Researcher: The surface our binder covers is mostly a stretch of beta strands, with hydrophobic side chains lying among charged ones, bordered by loops and a helix. It belongs to a bacterial sensory transduction regulator from Corynebacterium.

The target sequence is: MGLATITAQRLRDVAYALGGNISHDEAVTRIWFDTVVIECQYFEEQQVLDIHGIWRPLIRGPIQNEVIAAVHDYNRNYLEPDLIFEFEETHALIVGGRCALACASGLSDVQLADFMSQSIDFIRSAIAALEEEFPELIVMEER

The starting design, a 65-residue minibinder, is: ELTVEELFKKVQKEGRKFAEENFDSEFEKKDFLFSFLLENGSNYYLLEEDPEEFLKEAKEFMEKH

Predicted complex (target, then binder):
């Protein structure tokens, strides 16, 4: 079979096949890992598939400057993903990454699964590199 | 005088306002904000050394759109 239009249901189906802890609303499919949440969304009007990852620990205090430098260094040394950061009103630093694909012609099931899997791997690898540098930020929940 | 965090947050707020005022679709707003934060991150070294240049670069980014 050839290419088919991306839909939220197709994203859910791929996410379940990849395994893990999945949640979703009408538009966004979320895959929950220990320290990263991946959000997958297809923007129909622009025909873009967007994969966004958010590093789950909240980063506070002076270590923020070191994390910012590491994000900058990662972006200089790797093509994907692009990492960004922002500050919350609560003074926490949030780090995330993104992969996106223009797919106006649609994707086959294999192409969709490959893109999602590869994007998740890029994002998780970037975050894992940060976690190796900042293990003190990985605080396991008592529940 | 603004701290590094306060200056960066000020620019974040301006970018969010710009996105809401200048784009109609959710994707365009999200895509702009991601690109804006990426640009600001690449310029982070300016926050302490030349905050006026940081602000200028951020303003020019918004003006390009």
């Amino acid at each position: 079979m050839g290419l088919a239009t991306i839909t939220a249901q197709r994203l859910r189906d791929v996410a379940y096949a990849l395994g893990g802890n999945i949640s979703h609303d009408e538009a966004v499919t979320r895959i929950w890992f220990d320290t990263v949440v991946i959000e997958c969304q297809y923007f129909e009007e622009q025909q873009v598939l967007d994969i966004h990852g958010i590093w789950r620990p909240l980063i506070r205090g002076p270590i923020q400057n070191e994390v910012i430098a590491a994000v900058h260094d990662y972006n200089r040394n790797y093509l994907e993903p692009d990492l960004i950061f922002e500050f919350e009103e609560t003074h926490a630093l949030i780090v995330g990454g993104r992969c996106a694909l223009a797919c106006a012609s649609g994707l086959s099931d294999v192409q969709l699964a490959d893109f999602m899997s590869q994007s998740i791997d890029f994002i998780r690898s970037a975050i894992a590199a940060l976690e190796e540098e900042f293990p003190e930020l990985i605080v396991m929940e008592e529940r | 005088e603004l701290t590094v965090e306060e200056l960066f947050k000020k620019v974040q707020k301006e970018g969010r306002k710009f996105a809401e005022e200048n784009f109609d679709s959710e994707f365009e707003k999200k895509d702009f904000l991601f690109s804006f934060l990426l640009e600001n991150g690449s310029n982070y070294y300016l926050l302490e050394e030349d905050p006026e240049e940081f602000l200028k670069e951020a303003k020019e980014f918004m003006e390009k759109h």

Modeller: The binder's first helix lies by target Phe85, Glu86 and Phe87, while its second runs from target Phe43 across Ile84 to Ile68. All the structures and binding effects are computed rather than measured, and may be mistaken. Each candidate is compared with the incumbent, the best design so far.

Researcher: Binder Leu38 rests against target Asp82 and Ile84. What does L38M do?

Modeller: Predicted binding is reduced. Methionine reaches the same residues, so the contacts don't explain the loss, though a more flexible chain may cost more to hold in place.

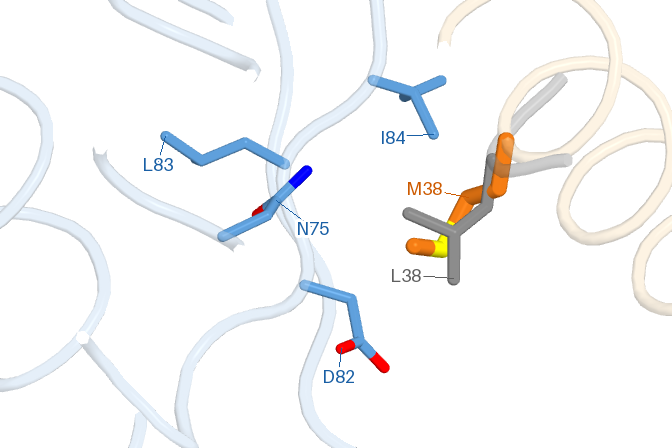
L38M near target Asp82 and Ile84, with the old side chain gray, the new one orange and target residues blue. Each close-up shows one of several predicted models, with close polar atoms joined by dashes; the description keeps to bonds found in a majority of the models.

Researcher: And E5V? In the first helix, binder Glu5 touches target Phe87 and His91 and hydrogen bonds to the histidine.

Modeller: This candidate is predicted to bind better and becomes the incumbent. Val5 keeps the Phe87 contact without the hydrogen bond, and binder Lys9 now meets target His91. A small hydrophobic group probably suits the phenyl ring better than a carboxylate does.

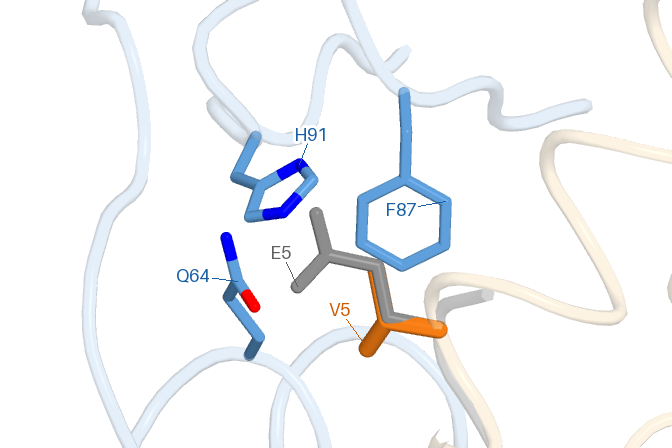
E5V beside target Phe87 and His91.

Researcher: Binder Gln12 contacts target Glu86 and Phe87, hydrogen bonding to the Phe87 backbone. How does Q12L fare?

Modeller: It is predicted to be very damaging, and the binder can't be placed reliably. Leucine's side chain cannot hydrogen bond, which suggests that the amide's link to the target strand is an anchor.

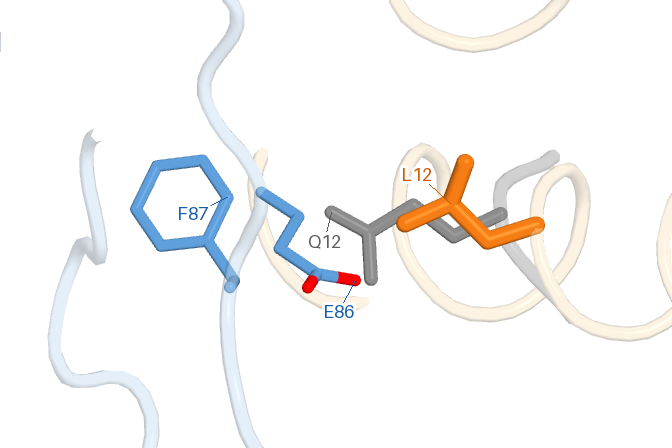
Q12L with target Glu86 and Phe87.

Researcher: What about F34T, where the binder's ring lies across target Asp82, Ile84 and Arg98?

Modeller: Predicted binding is greatly reduced. Thr34 still meets Ile84 and Arg98 but no longer Asp82. A short, partly polar side chain probably leaves bare much of the surface that the ring covers.

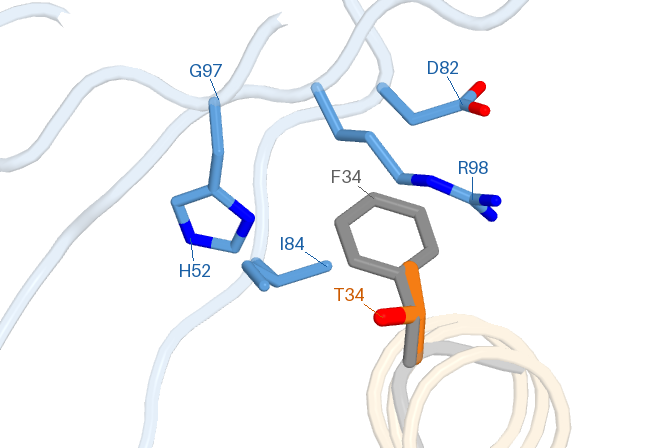
F34T among target Asp82, Ile84 and Arg98.

Researcher: L38Q puts an amide where the binder's leucine meets target Asp82 and Ile84. What follows?

Modeller: The candidate is predicted to bind worse. Gln38 retains Ile84 and loses Asp82, and its polar end is plausibly a poorer partner for the isoleucine.

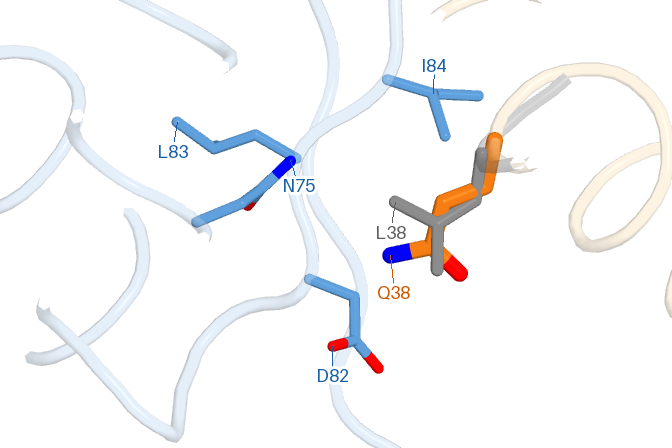
L38Q next to target Asp82 and Ile84.

Researcher: And L38I, exchanging that leucine over target Asp82 and Ile84 for its isomer?

Modeller: That mutation is predicted to be severely damaging. Ile38 keeps those neighbours, but binder Glu26 loses touch with target Phe43. Branching next to the backbone may shift how the helix sits, so hydrophobicity alone seems insufficient.

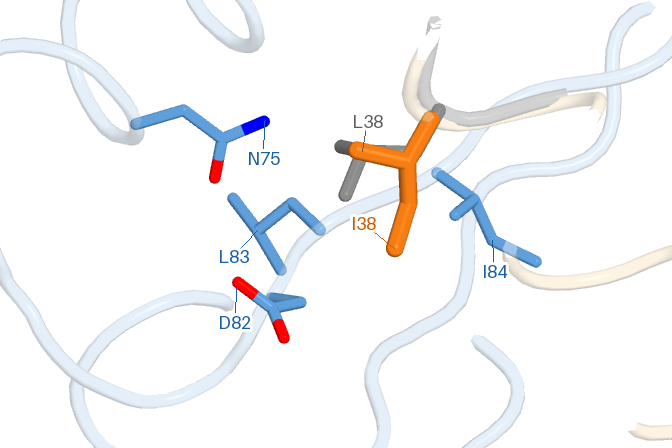
L38I alongside target Asp82 and Ile84.

Researcher: Early in the second helix, binder Phe27 nestles against target Phe43, Gln46 and Val48. What happens with F27A?

Modeller: Predicted binding is sharply reduced, and no dependable arrangement of the complex emerges. A methyl group presumably cannot fill the ring's place on this largely hydrophobic patch.

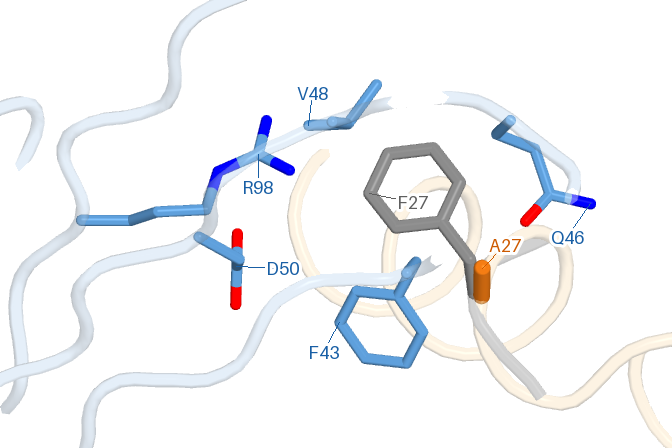
F27A laid onto the earlier design's pose, by target Phe43, Gln46 and Val48.

Researcher: L38K replaces the binder's leucine by target Asp82 and Ile84 with a positive side chain. How does it compare?

Modeller: It is predicted to bind worse than the incumbent. Lys38 keeps those contacts and forms a salt bridge with Asp82. That pairing may not repay the cost of ordering the lysine and stripping away its water.

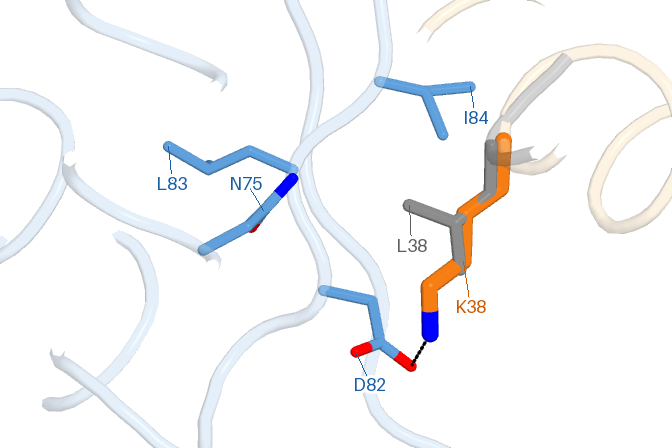
L38K with target Asp82 and Ile84.

Researcher: Binder Tyr44 sits against target Ile68, Phe85 and Phe87. What is the effect of Y44A?

Modeller: Predicted binding is much reduced. Ala44 only grazes Ile68 and Phe85, probably leaving this hydrophobic cluster uncovered. A new salt bridge from binder Lys9 to target Glu89 doesn't make up the loss.

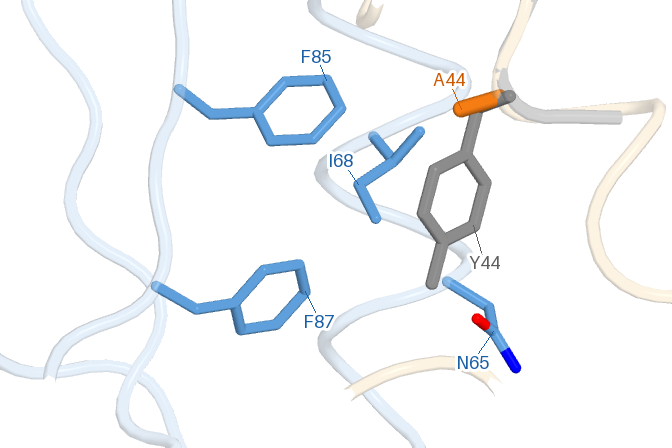
Y44A facing target Ile68, Phe85 and Phe87.

Researcher: And Y44F, which removes just the hydroxyl from the ring on that cluster?

Modeller: It is predicted to be damaging. Phe44 still touches target Ile68, Phe85 and Phe87. The hydroxyl appears to contribute something, but the contacts don't show what.

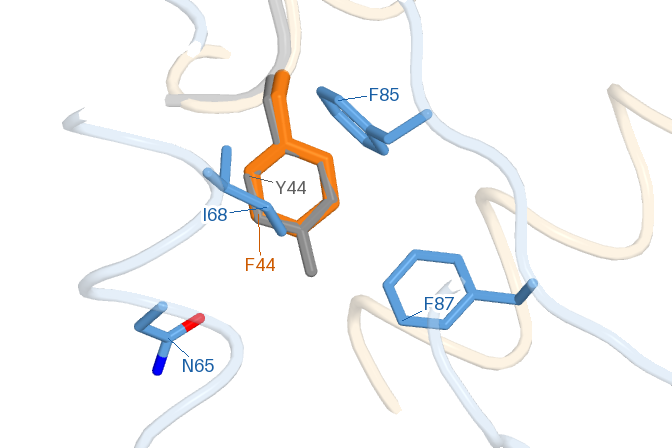
Y44F against target Ile68, Phe85 and Phe87.

Researcher: What does F34V do in place of the binder's ring over target Asp82, Ile84 and Arg98?

Modeller: The candidate is predicted to bind far worse. Val34 loses Asp82, as threonine does. Binder Lys9 also loses its hydrogen bonds to the backbone of target Glu88 and Glu89, and binder Glu26 leaves target Phe43. Meanwhile, binder Gln12 gains a hydrogen bond to the target's Phe85 backbone, and binder Lys30 meets target His52. Since nonpolar valine suffers too, the missing bulk is the likelier problem in both mutations.

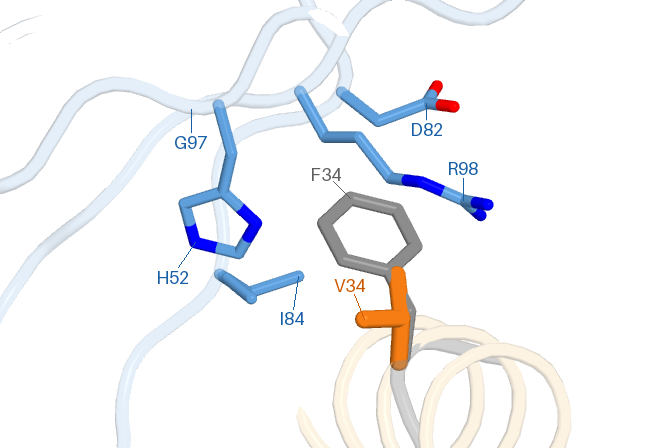
F34V amid target His52, Asp82, Ile84 and Arg98.

Researcher: Y44L puts an aliphatic chain where the binder's tyrosine meets target Ile68, Phe85 and Phe87. What comes of it?

Modeller: Predicted binding is reduced. Leu44 merely brushes Phe85, and binder Lys9 loses its hydrogen bonds to the backbone of target Glu88 and Glu89. Leucine seems to lack the reach to span the cluster.

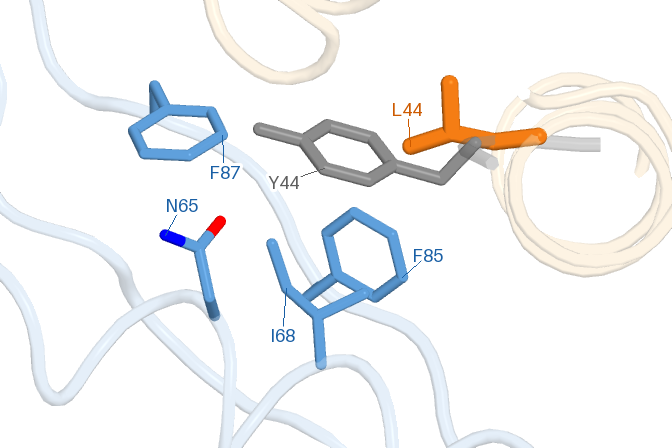
Y44L near target Ile68, Phe85 and Phe87.

Researcher: How about F27R, at the binder's contact with target Phe43, Gln46 and Val48?

Modeller: The mutation is predicted to be highly damaging. Arg27 reaches the same residues but brings its positive charge close to target Arg98. Repulsion and the loss of the aromatic ring probably both count against it.

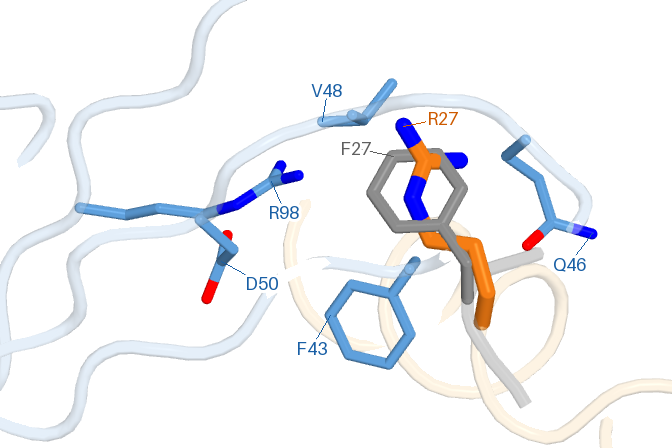
F27R with target Phe43, Gln46, Val48 and Arg98.

Researcher: Binder Leu37 leans on target Ile84 and Glu86. What does L37S give?

Modeller: The candidate is predicted to bind much worse, and its position on the target is uncertain. Serine is small and polar, so it likely removes hydrophobic cover from the middle of the interface.

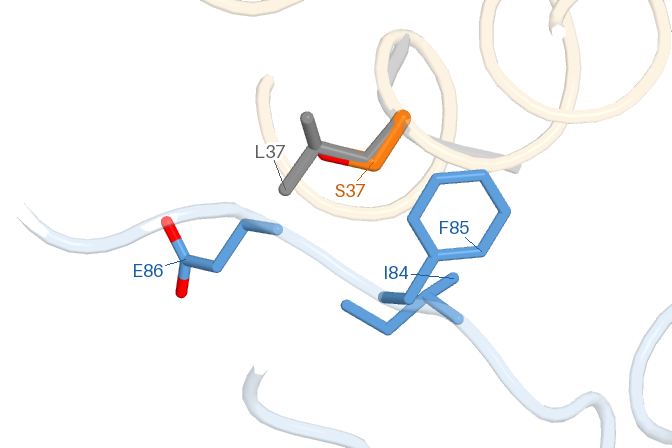
L37S laid onto the earlier design's pose, beside target Ile84, Phe85 and Glu86.

Researcher: In the loop between those helices, binder Ser25 hydrogen bonds to target Gln46. And S25A?

Modeller: Predicted binding is heavily reduced, with no trustworthy placement from which to read contacts. Alanine lacks the hydroxyl needed for that bond. A serine just ahead of a helix can also cap it, so the binder's own shape may suffer.

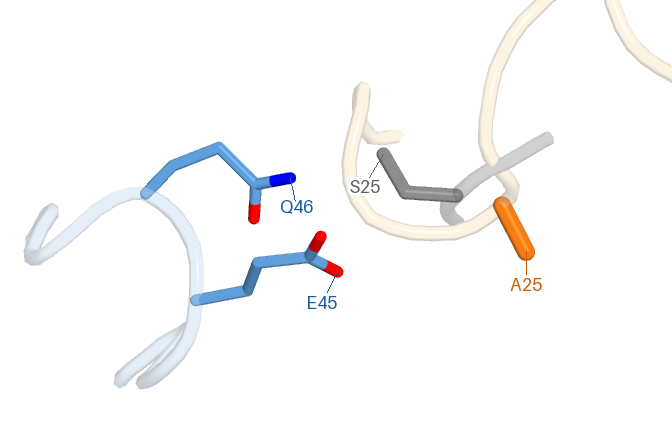
S25A laid onto the earlier design's pose, near target Glu45 and Gln46.

Researcher: Binder Lys9 touches target Phe87, Glu89 and His91, hydrogen bonding to His91 and the backbone of Glu88 and Glu89. What happens with K9I?

Modeller: Predicted binding is improved, making E5V+K9I the incumbent. Ile9 keeps only the Phe87 contact, but binder Glu6 now rests on target His91 and binder Lys13 forms a salt bridge with target Glu89. Nonpolar contact with the ring, together with those neighbouring gains, apparently outweighs the lost hydrogen bonds.

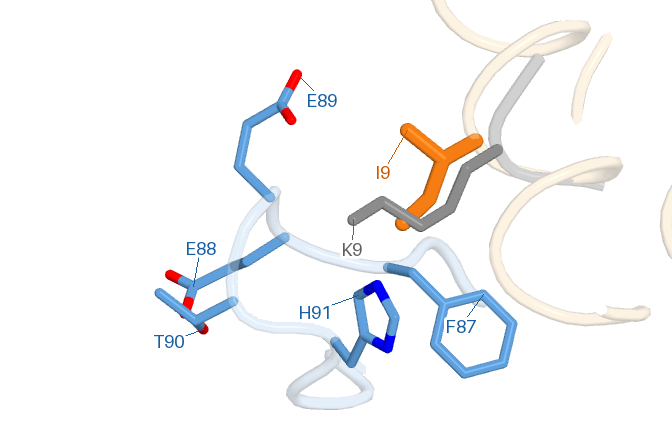
K9I by target Phe87, Glu88, Glu89 and His91.

Researcher: On that incumbent, what does L38R do where the binder's leucine touches target Asp82 and Ile84?

Modeller: It is predicted to be tolerated, without a clear gain, so leucine stays. Arg38 keeps Ile84, forms a salt bridge with Asp82 and reaches target Asn75. That extra reach may compensate in a way lysine's doesn't, although the two mutations sit on different incumbents.

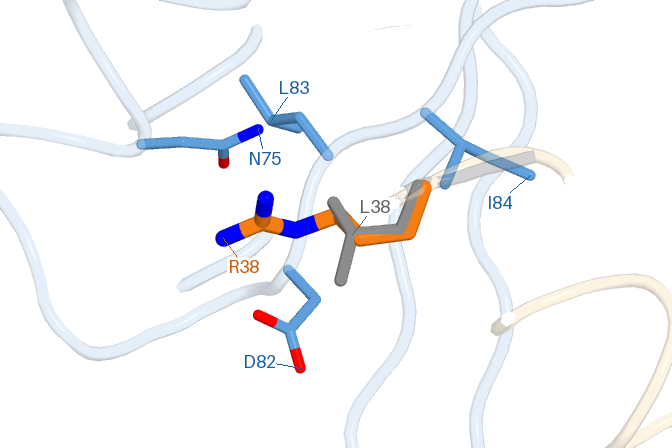
L38R among target Asn75, Asp82 and Ile84.

Researcher: F27Y adds a hydroxyl to the binder's ring on target Phe43, Gln46 and Val48. What is the result?

Modeller: Predicted binding is essentially unchanged, and the incumbent keeps phenylalanine. Tyr27 makes the same contacts, which suggests that an uncharged aromatic ring is what matters here.

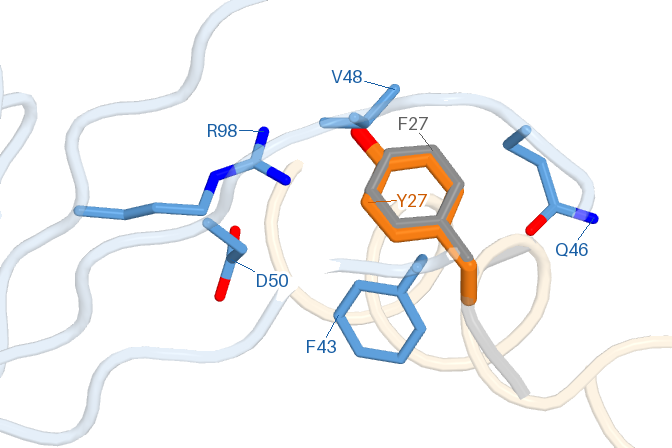
F27Y against target Phe43, Gln46 and Val48.

Researcher: Binder Ser42 has only glancing contact with target His72. What about S42Q?

Modeller: The candidate is predicted to bind about as well as the incumbent, and the mutation isn't carried forward. Gln42 also just skims His72, so this side chain probably contributes little to the interface.

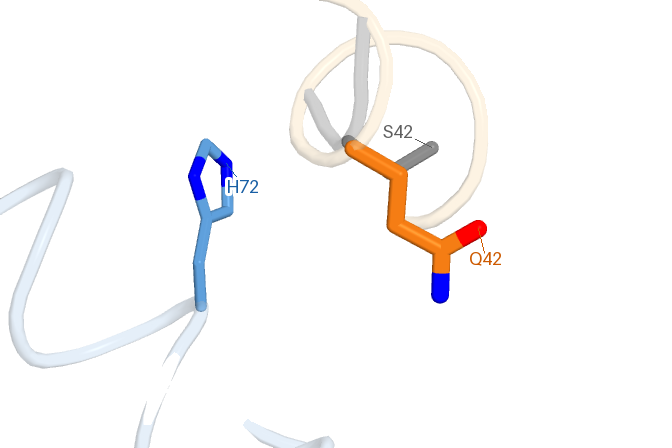
S42Q beside target His72.

Researcher: Which design comes out best overall?

Modeller: E5V+K9I, which is predicted to bind far better than the starting design, with a confidently modelled interface. In that complex, binder Val5 and Ile9 join Phe8 around target Phe87. Val5 also touches target His91, and the backbone of binder Gly41 hydrogen bonds to target His72.

Its sequence is: ELTVVELFIKVQKEGRKFAEENFDSEFEKKDFLFSFLLENGSNYYLLEEDPEEFLKEAKEFMEKH

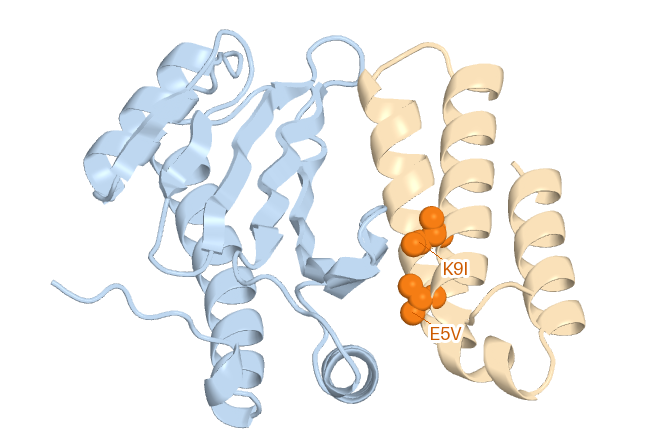
The whole final complex, with the target pale blue, the binder pale orange and the side chains changed by E5V+K9I as orange spheres.

Researcher: So what does this target want from a binder?

Modeller: The predictions favor hydrophobic side chains shaped to each patch. Around target Phe87, that means valine at binder position 5 and isoleucine at 9 in place of long charged residues. Along the second helix, they favor phenylalanine or tyrosine at 27 for target Phe43 and Val48, Phe34 and Leu37 over target Ile84, and Tyr44, hydroxyl included, on target Ile68, Phe85 and Phe87. Binder position 38 is selective: of the replacements tried, only arginine matches leucine.

They also favor keeping particular polar links, from binder Gln12 to the target's Phe87 backbone and from binder Ser25 to target Gln46. Salt bridges from binder Arg16, Lys30 and Asp31 to target Glu86, Asp50 and Arg98, respectively, are present in both the starting and final designs, though no candidate tests their worth.

The predictions argue against shrinking the large hydrophobic side chains, putting a positive charge at binder position 27 near target Arg98, or placing beta-branched isoleucine at 38. An added salt bridge or a similar-looking residue is no guarantee of better predicted binding, and the fit to the local surface appears to matter more.